Designing an antibody Fv against archaeoflavoprotein AfpA

The binder covers a mixed surface on AfpA, a protein from Asgard group archaea. Loops and strand residues there meet the ends of several helices, including the one that leads into the C-terminus, and greasy side chains lie among charged ones and exposed backbone.

Target sequence: MALKICWGITGAGDYLLETFNVMKEVKQKFNAKITVIISEQGVFVLKWYKMLDDIKTEFEDVRIEKGPNIPFIVGPLQTGAYKFFFVSPLSGNSTAKAAYGIADSLITNAIAQTMKGGIPVYVYPVDQKAGEFTTILPDGKKLNLKSRKLDLEIVEKLRKMEGIFILSHPNEIIKVVEELI

Starting Fv: VH: DVQLQESGPSLVKPSQTLSLTCSVTGDSVYRSKLSWIRKFPGNRLEYMGYVFLARNKFYNPSLKSRISITRDTSKNQYYLDLNSVTTEDTATYYCANAGLRYWGQGTLVTVSA VL: DIVLTQSPATLSVTPGNSVSLSCRASQSIGKLLHWYQQKSHESPRLLIKFATTLLSGIPSRFSGSGSGTDFTLSINSVETEDFGMYFCQQKNSEPYTFGGGTKLEIK

Folding the sequences together gives this model.
């Protein structure tokens, strides 16, 4: 059976292009079948960065949220039909929901139910770095931002949860797959 | 760094259950599949199966319902049970993790009356 | 199951010479092939992952090539510590399978 991977995209712009490039590399290097699941806010951000069509072109199985259980993905995730579940980027809002057990969206429900199944989830929370950082808007302009202490505390709460593994950079995805297959 | 060590009996009688323990130390114990591999006389290697987070398991169909791989996270130990053994199960048994990068020293198990 | 056929079964070489060991898969496995060395009374040692990637700490005289069904492990200027068994393994499909091995011995 081919290696099956699920990739969740939430509503953040951080490292979208890098994660897309890594997931292309993972698909090719490991002959993997990748199912992409995209939150409502993820669709908005992907359209804003003009990447939604690139995702749909590169990956044959792209599923867009219509509710916390729609489209169907949670059963296969929690029973281990996918060998890996990566969520990158994980927005600050979705990070908070995951840390506090709020499962009212497709991605946050998928995270919760995968964990209940004893299946690991690998996430890249965008708000994990202290201090100032730069994000690049869709028009190429730079925006300087500063992490809130609350955002960092929420990531630390998530880090302490069993079955969640925090990625410090999306490039770690390929190393995770290499080590675990 | 990861270290693995197999332990268990070196002699098992036919029809009994072969039971082995893998003790693991190091940082990657719960982030890596724990696999069991055996080497038969004549240098043939067989991948037996794995466990990851206790609920993510695979067993080689050649071993079907005879094999069970379990874990005890409080002891950092993993267990192989192989039921209803025959002399054809005589082999050196290894545990390995991290994509088979780290291996135990192996333990020879002889199945003989 | 994916069958890996290694050839030759035994390869005799004088230290200092170079050798190539072959592994052929019964179906395409992309680059999902690993190479192991096993010396007497030792555990297998991973040399090369994903057909071409040399593990840290493995001498640079080892290299791997190939994709699809045909794979080669090359050893430039064989040293006396290189003698032993060499196995290929595929990670394309469960159950993961090993080749029958090539014994590298002194000529």
């Amino acid at each position: 059976m081919a290696l099956k991977i699920c990739w969740g995209i939430t509503g953040a712009g951080d490292y979208l292009l890098e994660t897309f490039n890594v997931m292309k590399e993972v698909k090719q290097k490991f002959n993997a079948k990748i199912t992409v699941i995209i939150s409502e806010q993820g669709v908005f951000v992907l359209k804003w960065y003009k990447m939604l069509d690139d995702i749909k072109t590169e990956f044959e199985d792209v599923r867009i949220e219509k509710g916390p259980n729609i489209p169907f993905i949670v059963g296969p995730l929690q029973t281990g039909a996918y060998k890996f579940f990566f969520v990158s980027p994980l927005s600050g809002n979705s990070t908070a929901k995951a840390a506090y057990g709020i499962a009212d969206s497709l991605i946050t429900n998928a995270i919760a139910q995968t964990m209940k199944g004893g299946i690991p989830v690998y996430v890249y929370p965008v708000d994990q770095k202290a201090g100032e950082f730069t994000t690049i808007l869709p028009d190429g302009k730079k925006l300087n931002l500063k992490s809130r202490k609350l955002d960092l505390e929420i990531v630390e709460k998530l880090r302490k949860m069993e079955g969640i593994f925090i990625l410090s950079h999306p490039n770690e995805i390929i190393k995770v797959v290499e080590e675990l297959i | 760094d990861v270290q693995l060590q197999e332990s268990g009996p070196s002699l098992v009688k036919p029809s009994q259950t072969l039971s082995l323990t893998c003790s693991v130390t190091g940082d990657s114990v719960y982030r890596s599949k724990l696999s069991w591999i055996r080497k038969f006389p004549g240098n043939r290697l067989e991948y037996m199966g794995y466990v990851f987070l206790a609920r993510n398991k695979f067993y080689n169909p050649s071993l079907k319902s005879r094999i069970s791989i379990t874990r005890d996270t409080s002891k950092n130990q993993y267990y192989l049970d192989l039921n209803s053994v025959t002399t054809e199960d005589t082999a050196t048994y290894y545990c390995a993790n991290a994509g088979l990068r780290y291996w135990g020293q192996g333990t020879l198990v002889t199945v003989s009356a | 199951d994916i069958v890996l056929t290694q050839s030759p079964a035994t390869l005799s070489v004088t230290p200092g010479n170079s050798v190539s060991l072959s592994c052929r898969a019964s179906q395409s496995i992309g680059k999902l092939l690993h190479w192991y060395q096993q010396k007497s009374h030792e555990s297998p040692r991973l040399l090369i992952k994903f057909a071409t990637t040399l593990l840290s700490g493995i001498p640079s005289r080892f290299s791997g090539s190939g994709s699809g069904t045909d794979f080669t492990l090359s050893i430039n200027s064989v040293e006396t510590e290189d003698f032993g068994m060499y196995f290929c393994q595929q990670k394309n499909s469960e159950p993961y399978t090993f080749g029958g091995g090539t014994k590298l011995e002194i000529k």

HC and LC mark the binder's heavy and light chains, and numbering is sequential along each chain rather than by an antibody scheme. Every structure and binding effect here is a computer prediction, not a measurement.

At the start, the HC CDR-H2 loop lies along target G117 to P120, and HC R31 rests on target F165. HC K33, CDR-H3 and LC K91 meet the target's tail, E179 to I181. LC F50 covers target K29 and F30, while HC Y50 and LC E94 engage target K83. Each candidate is compared with the current lead, which is initially this design.

1. Here HC N56->Y, in CDR-H2, is examined. Predicted binding is diminished. The asparagine only grazes target I119, and with tyrosine the model cannot place the binder reliably. The larger ring may not fit this version of the loop, but there are no dependable contacts to confirm that. The starting design stays.

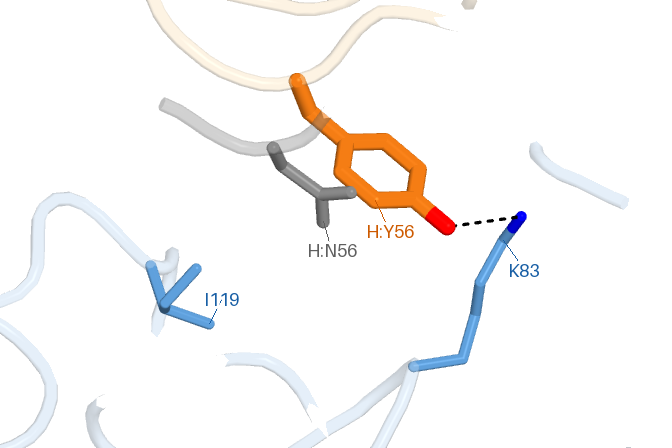
HC N56->Y near target K83 and I119, with the old side chain gray, the new one orange and target residues blue. Only one of the repeated predictions is pictured each time, with dashes for its possible hydrogen bonds; the text counts only contacts that most of the models share.

2. HC A98->R, in CDR-H3, versus the current lead: the predicted advantage goes to the candidate. Alanine rests against target E179. Arginine keeps that contact and adds a salt bridge, a plausible gain on this acidic helix end. Elsewhere, HC Y30 gains a hydrogen bond to the backbone of target G163 and a contact with F165. The mutation is carried forward.

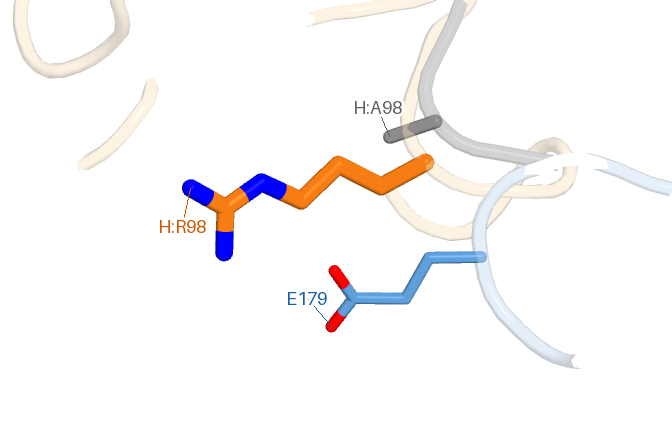
HC A98->R beside target E179.

3. The candidate with HC R55->H, in CDR-H2, is expected to bind less strongly than the current lead. Arginine only brushes target G117 and G118, whereas histidine sits against G117, so the contacts alone do not explain the loss. Arginine's reach or positive charge may matter, and it is retained.

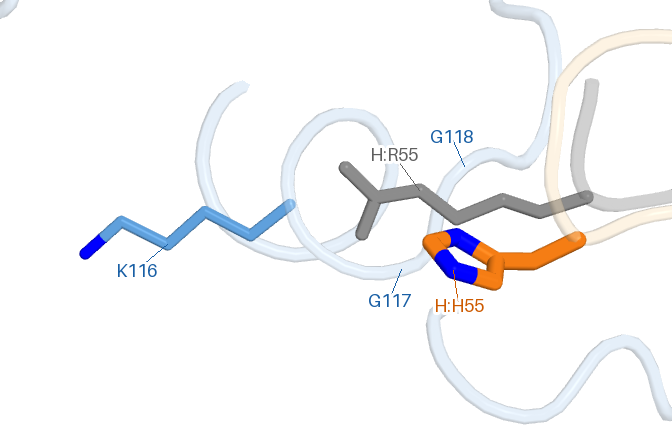
HC R55->H with target K116, G117 and G118.

4. Here HC L53->S, also in CDR-H2, is examined. Modelled binding is greatly diminished. Leucine lies against target I119 and P120, and the serine candidate has no dependable docked position. A small polar side chain probably leaves this hydrophobic spot uncovered. The current lead stands.

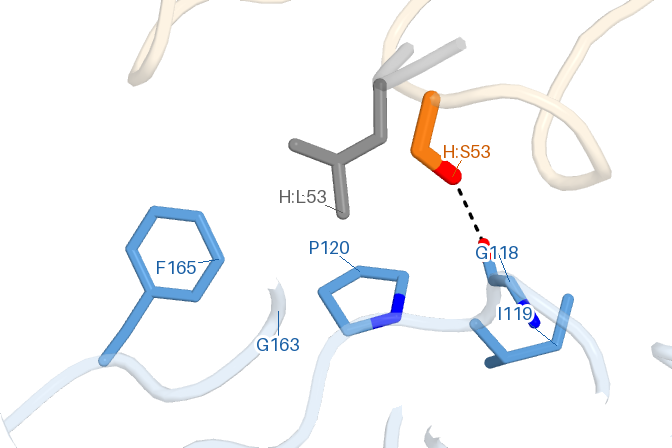
HC L53->S with target G118, I119, P120, G163 and F165.

5. HC F52->L + A54->P + N56->Y versus the current lead: the candidate has the predicted advantage. At HC 52, phenylalanine contacts target P120 and L180, while leucine contacts P120 and F165. HC A54 has no steady partner, but proline rests on target E162. HC N56 skims target G118 to P120, whereas tyrosine lies on I119 and P120 and hydrogen bonds to the K83 backbone. HC L53 also reaches target G163, and framework HC R71 gains a salt bridge to target E162, although HC Y30 loses its bond to G163. The smaller leucine and rigid proline may seat CDR-H2 so that tyrosine now fits, but this comparison cannot divide the credit. All three mutations are kept.

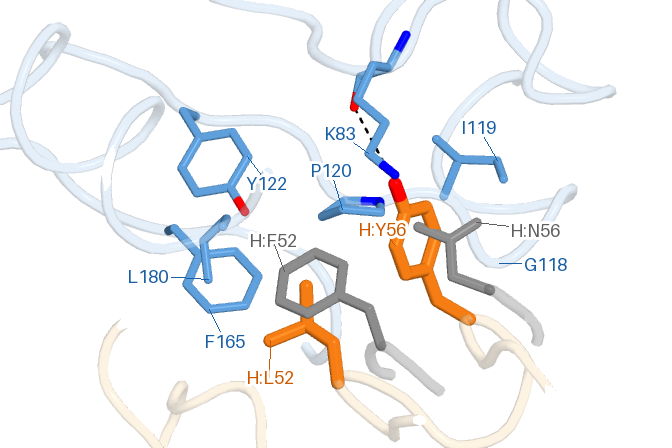
HC N56->Y and HC F52->L with target K83, G118, I119, P120, Y122, F165 and L180.

6. With HC R55->H in this new setting, the candidate is predicted to bind far less strongly than the current lead. Arginine now hydrogen bonds to the backbone of target K116 and lies against G118. Histidine yields no trustworthy pose. Backbone carbonyls at a helix end suit a long, positively charged donor, which may explain why the shorter histidine fares poorly in both settings. Arginine stays.

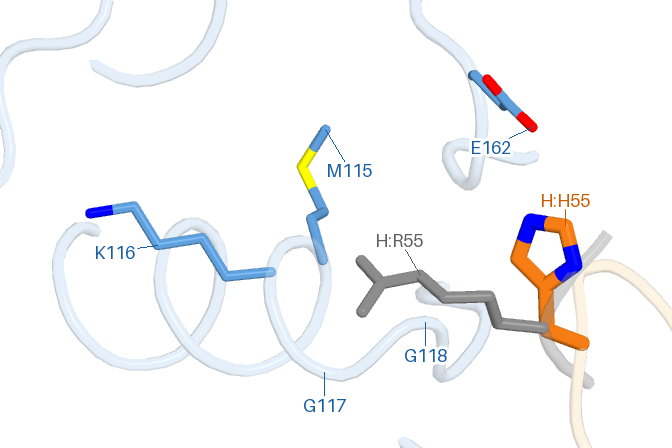
HC R55->H with target M115, K116, G117, G118 and E162.

7. Here HC L53->S is examined in the remodelled loop. Predicted binding again falls sharply. Leucine now covers target P120, G163 and F165, and with serine the binder cannot be placed with any certainty. Leucine's neighbours have changed, but the apparent need for nonpolar bulk has not, and it remains in place.

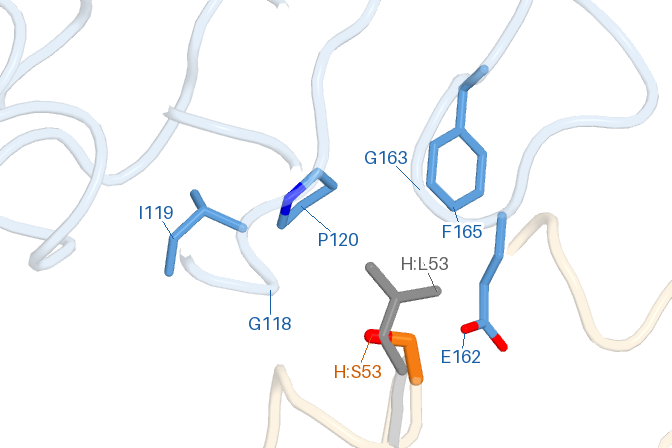
HC L53->S, with the candidate laid onto the earlier design's pose, near target G118, I119, P120, E162, G163 and F165.

8. LC N92->F, in CDR-L3, versus the current lead: predicted binding is about a tie. Asparagine scarcely reaches target M1, while phenylalanine settles against it. An aromatic ring suits methionine, but a chain terminus is often mobile and may offer little to hold. The mutation is not adopted.

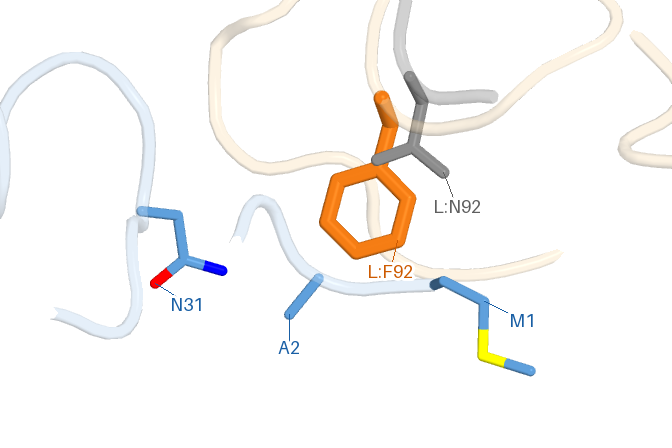
LC N92->F with target M1, A2 and N31.

9. The candidate with HC R31->Y, in CDR-H1, is expected to bind about as strongly as the current lead. Both side chains rest on target F165, but tyrosine lacks arginine's hydrogen bonds to the backbone of target R159 and I164. Neighbouring HC Y30 picks up bonds to the backbone of target G163 and I164, and LC F50 loses contact with target K29. Gains and losses seem to cancel, and HC R31 is kept.

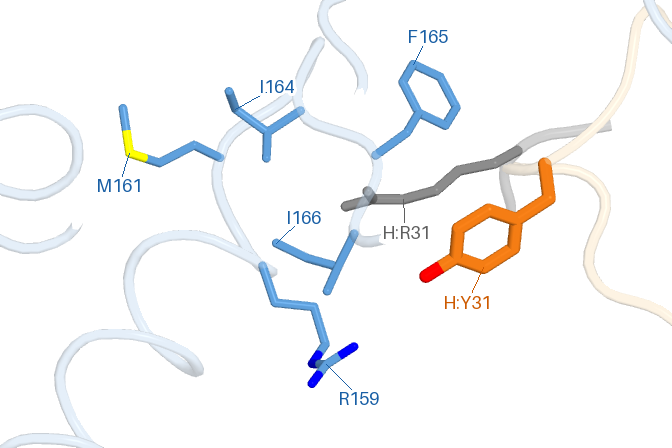
HC R31->Y with target R159, M161, I164, F165 and I166.

10. Here the reversal HC Y56->N is examined. Computed binding is diminished. Asparagine still touches target P120, but gives up tyrosine's contact with I119 and its hydrogen bond to the K83 backbone. This isolates one mutation from candidate 5: tyrosine helps in the current loop, although it hurt in the starting design. Its value appears to depend on its surroundings, and it stays.

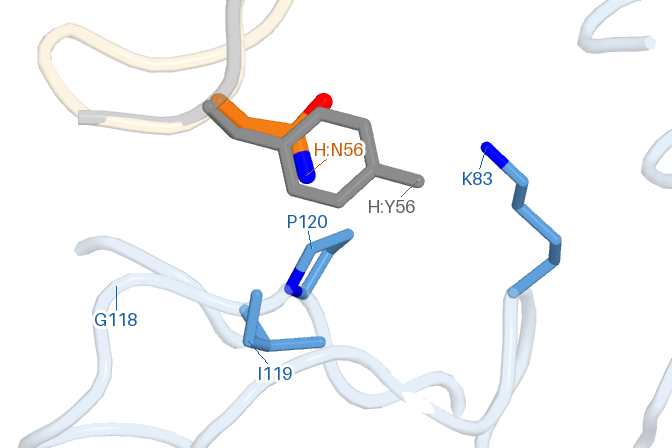
HC Y56->N with target K83, G118, I119 and P120.

11. LC Y96->H, in CDR-L3, versus the current lead: the prediction favors the candidate. Tyrosine hydrogen bonds to target K83 and presses on I181, whereas histidine only grazes I181. LC K91 also loses its hydrogen bond to the I181 backbone. These losses do not explain the gain, though a smaller ring might ease crowding at the target's C-terminus. The mutation is carried forward.

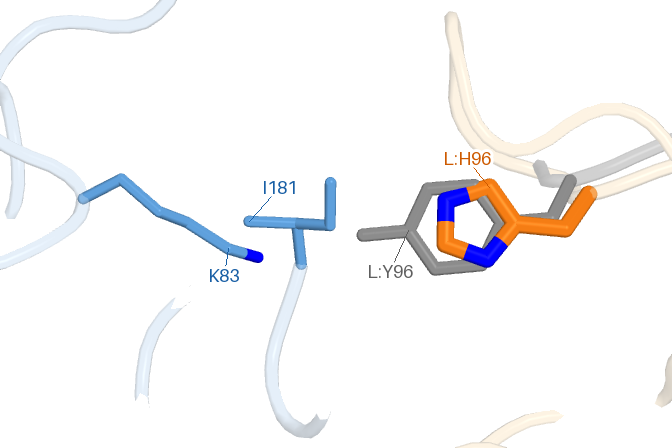
LC Y96->H with target K83 and I181.

12. With HC Y56->N on top of LC H96, the candidate is modelled to bind far less strongly than the current lead. Tyrosine spans target I119 and P120, while asparagine reaches only P120. The tyrosine shows no bond to target K83 in this comparison, which suggests that the ring's hydrophobic coverage is much of its value. HC Y56 is retained.

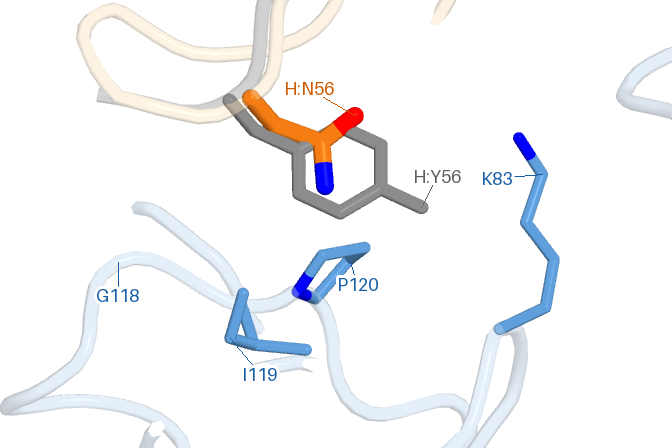
HC Y56->N beside target K83, G118, I119 and P120.

13. Here HC S32->T, in CDR-H1, is examined. Predicted binding is essentially unaffected. Neither residue makes steady contact with the target, so the extra methyl group presumably has nothing to act on. Serine stays.

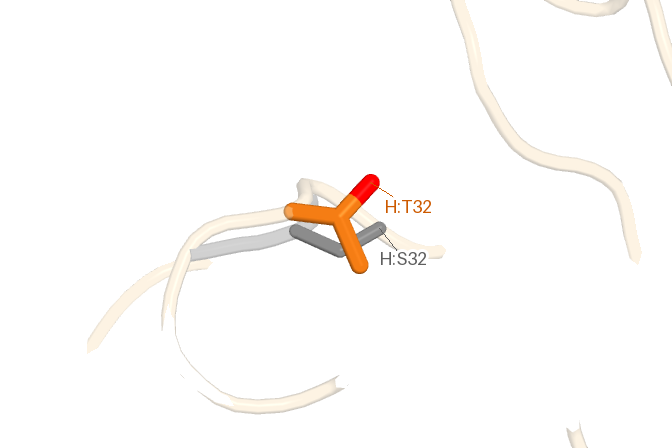
HC S32->T, with no target residue close enough to be drawn.

14. HC Y30->R, in CDR-H1, versus the current lead: the candidate holds the predicted advantage. Tyrosine hydrogen bonds to the backbone of target R159, M161 and E162 and lies against E162. Arginine makes only glancing contact with target K160 and F165, while across the interface LC L32 gains contact with target I181. The local contacts do not account for the improvement, and a shift in how the whole Fv sits is one possibility. The mutation is kept.

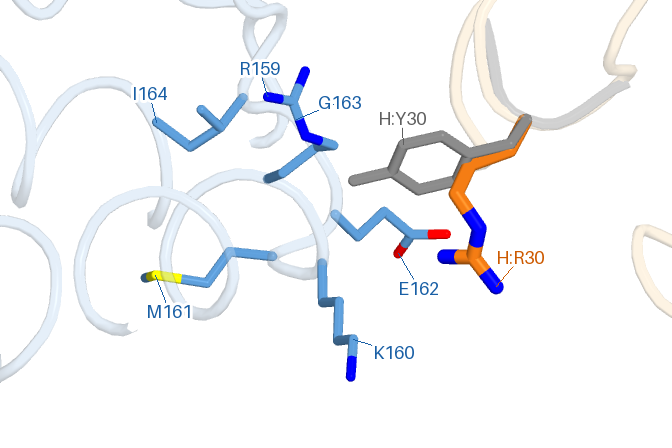
HC Y30->R with target R159, K160, M161, E162, G163 and I164.

Candidate 14 is the best design overall, carrying HC Y30->R + F52->L + A54->P + N56->Y + A98->R and LC Y96->H. It is predicted to bind far better than the start, and its modelled interface is high in confidence.

Final Fv: VH: DVQLQESGPSLVKPSQTLSLTCSVTGDSVRRSKLSWIRKFPGNRLEYMGYVLLPRYKFYNPSLKSRISITRDTSKNQYYLDLNSVTTEDTATYYCANRGLRYWGQGTLVTVSA VL: DIVLTQSPATLSVTPGNSVSLSCRASQSIGKLLHWYQQKSHESPRLLIKFATTLLSGIPSRFSGSGSGTDFTLSINSVETEDFGMYFCQQKNSEPHTFGGGTKLEIK

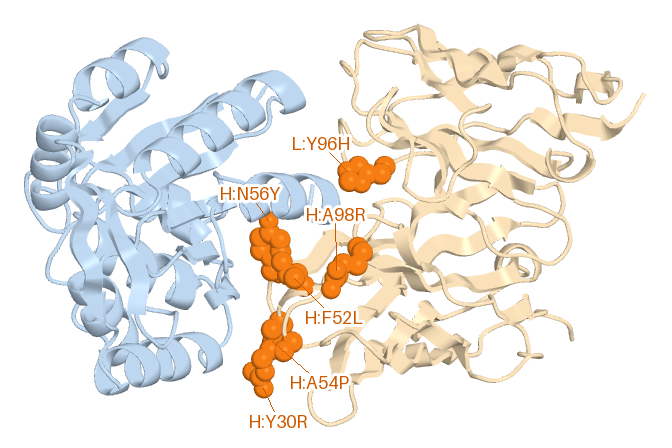
The whole final complex, with the target pale blue, the binder pale orange and the side chains that differ from the start as orange spheres.

What does AfpA want from a binder? The predictions favor nonpolar coverage of target I119, P120 and F165. CDR-H2 supplies it through leucine at HC 53 and tyrosine at HC 56, alongside HC L52 and P54, which were tested only as part of a group. They also favor arginine at HC 55, reaching the backbone of target K116.

Around that core, the final model pairs complementary side chains. HC R98 lies against target E179, though its salt bridge is no longer evident, and HC G99 bonds to that residue backbone to backbone. HC R71 and LC K49 form salt bridges with target E162 and E178, and HC K33 bonds to the backbone of target L180 and I181. HC Y50 and LC E94 hold target K83, LC F50 covers target K29 and F30, and LC L32 and K91 rest on target I181. Of these, only HC 98 was varied.

The predictions argue against serine at HC 53, histidine at HC 55, and asparagine at HC 56 once the loop is remodelled, as well as against adding HC Y56 alone to the starting design. The substitutions tried at HC 31, HC 32 and LC 92 make little difference. At HC 30 and LC 96, arginine and histidine are favored over tyrosines that touch the target more, so extra contact is not by itself a sign of better predicted binding.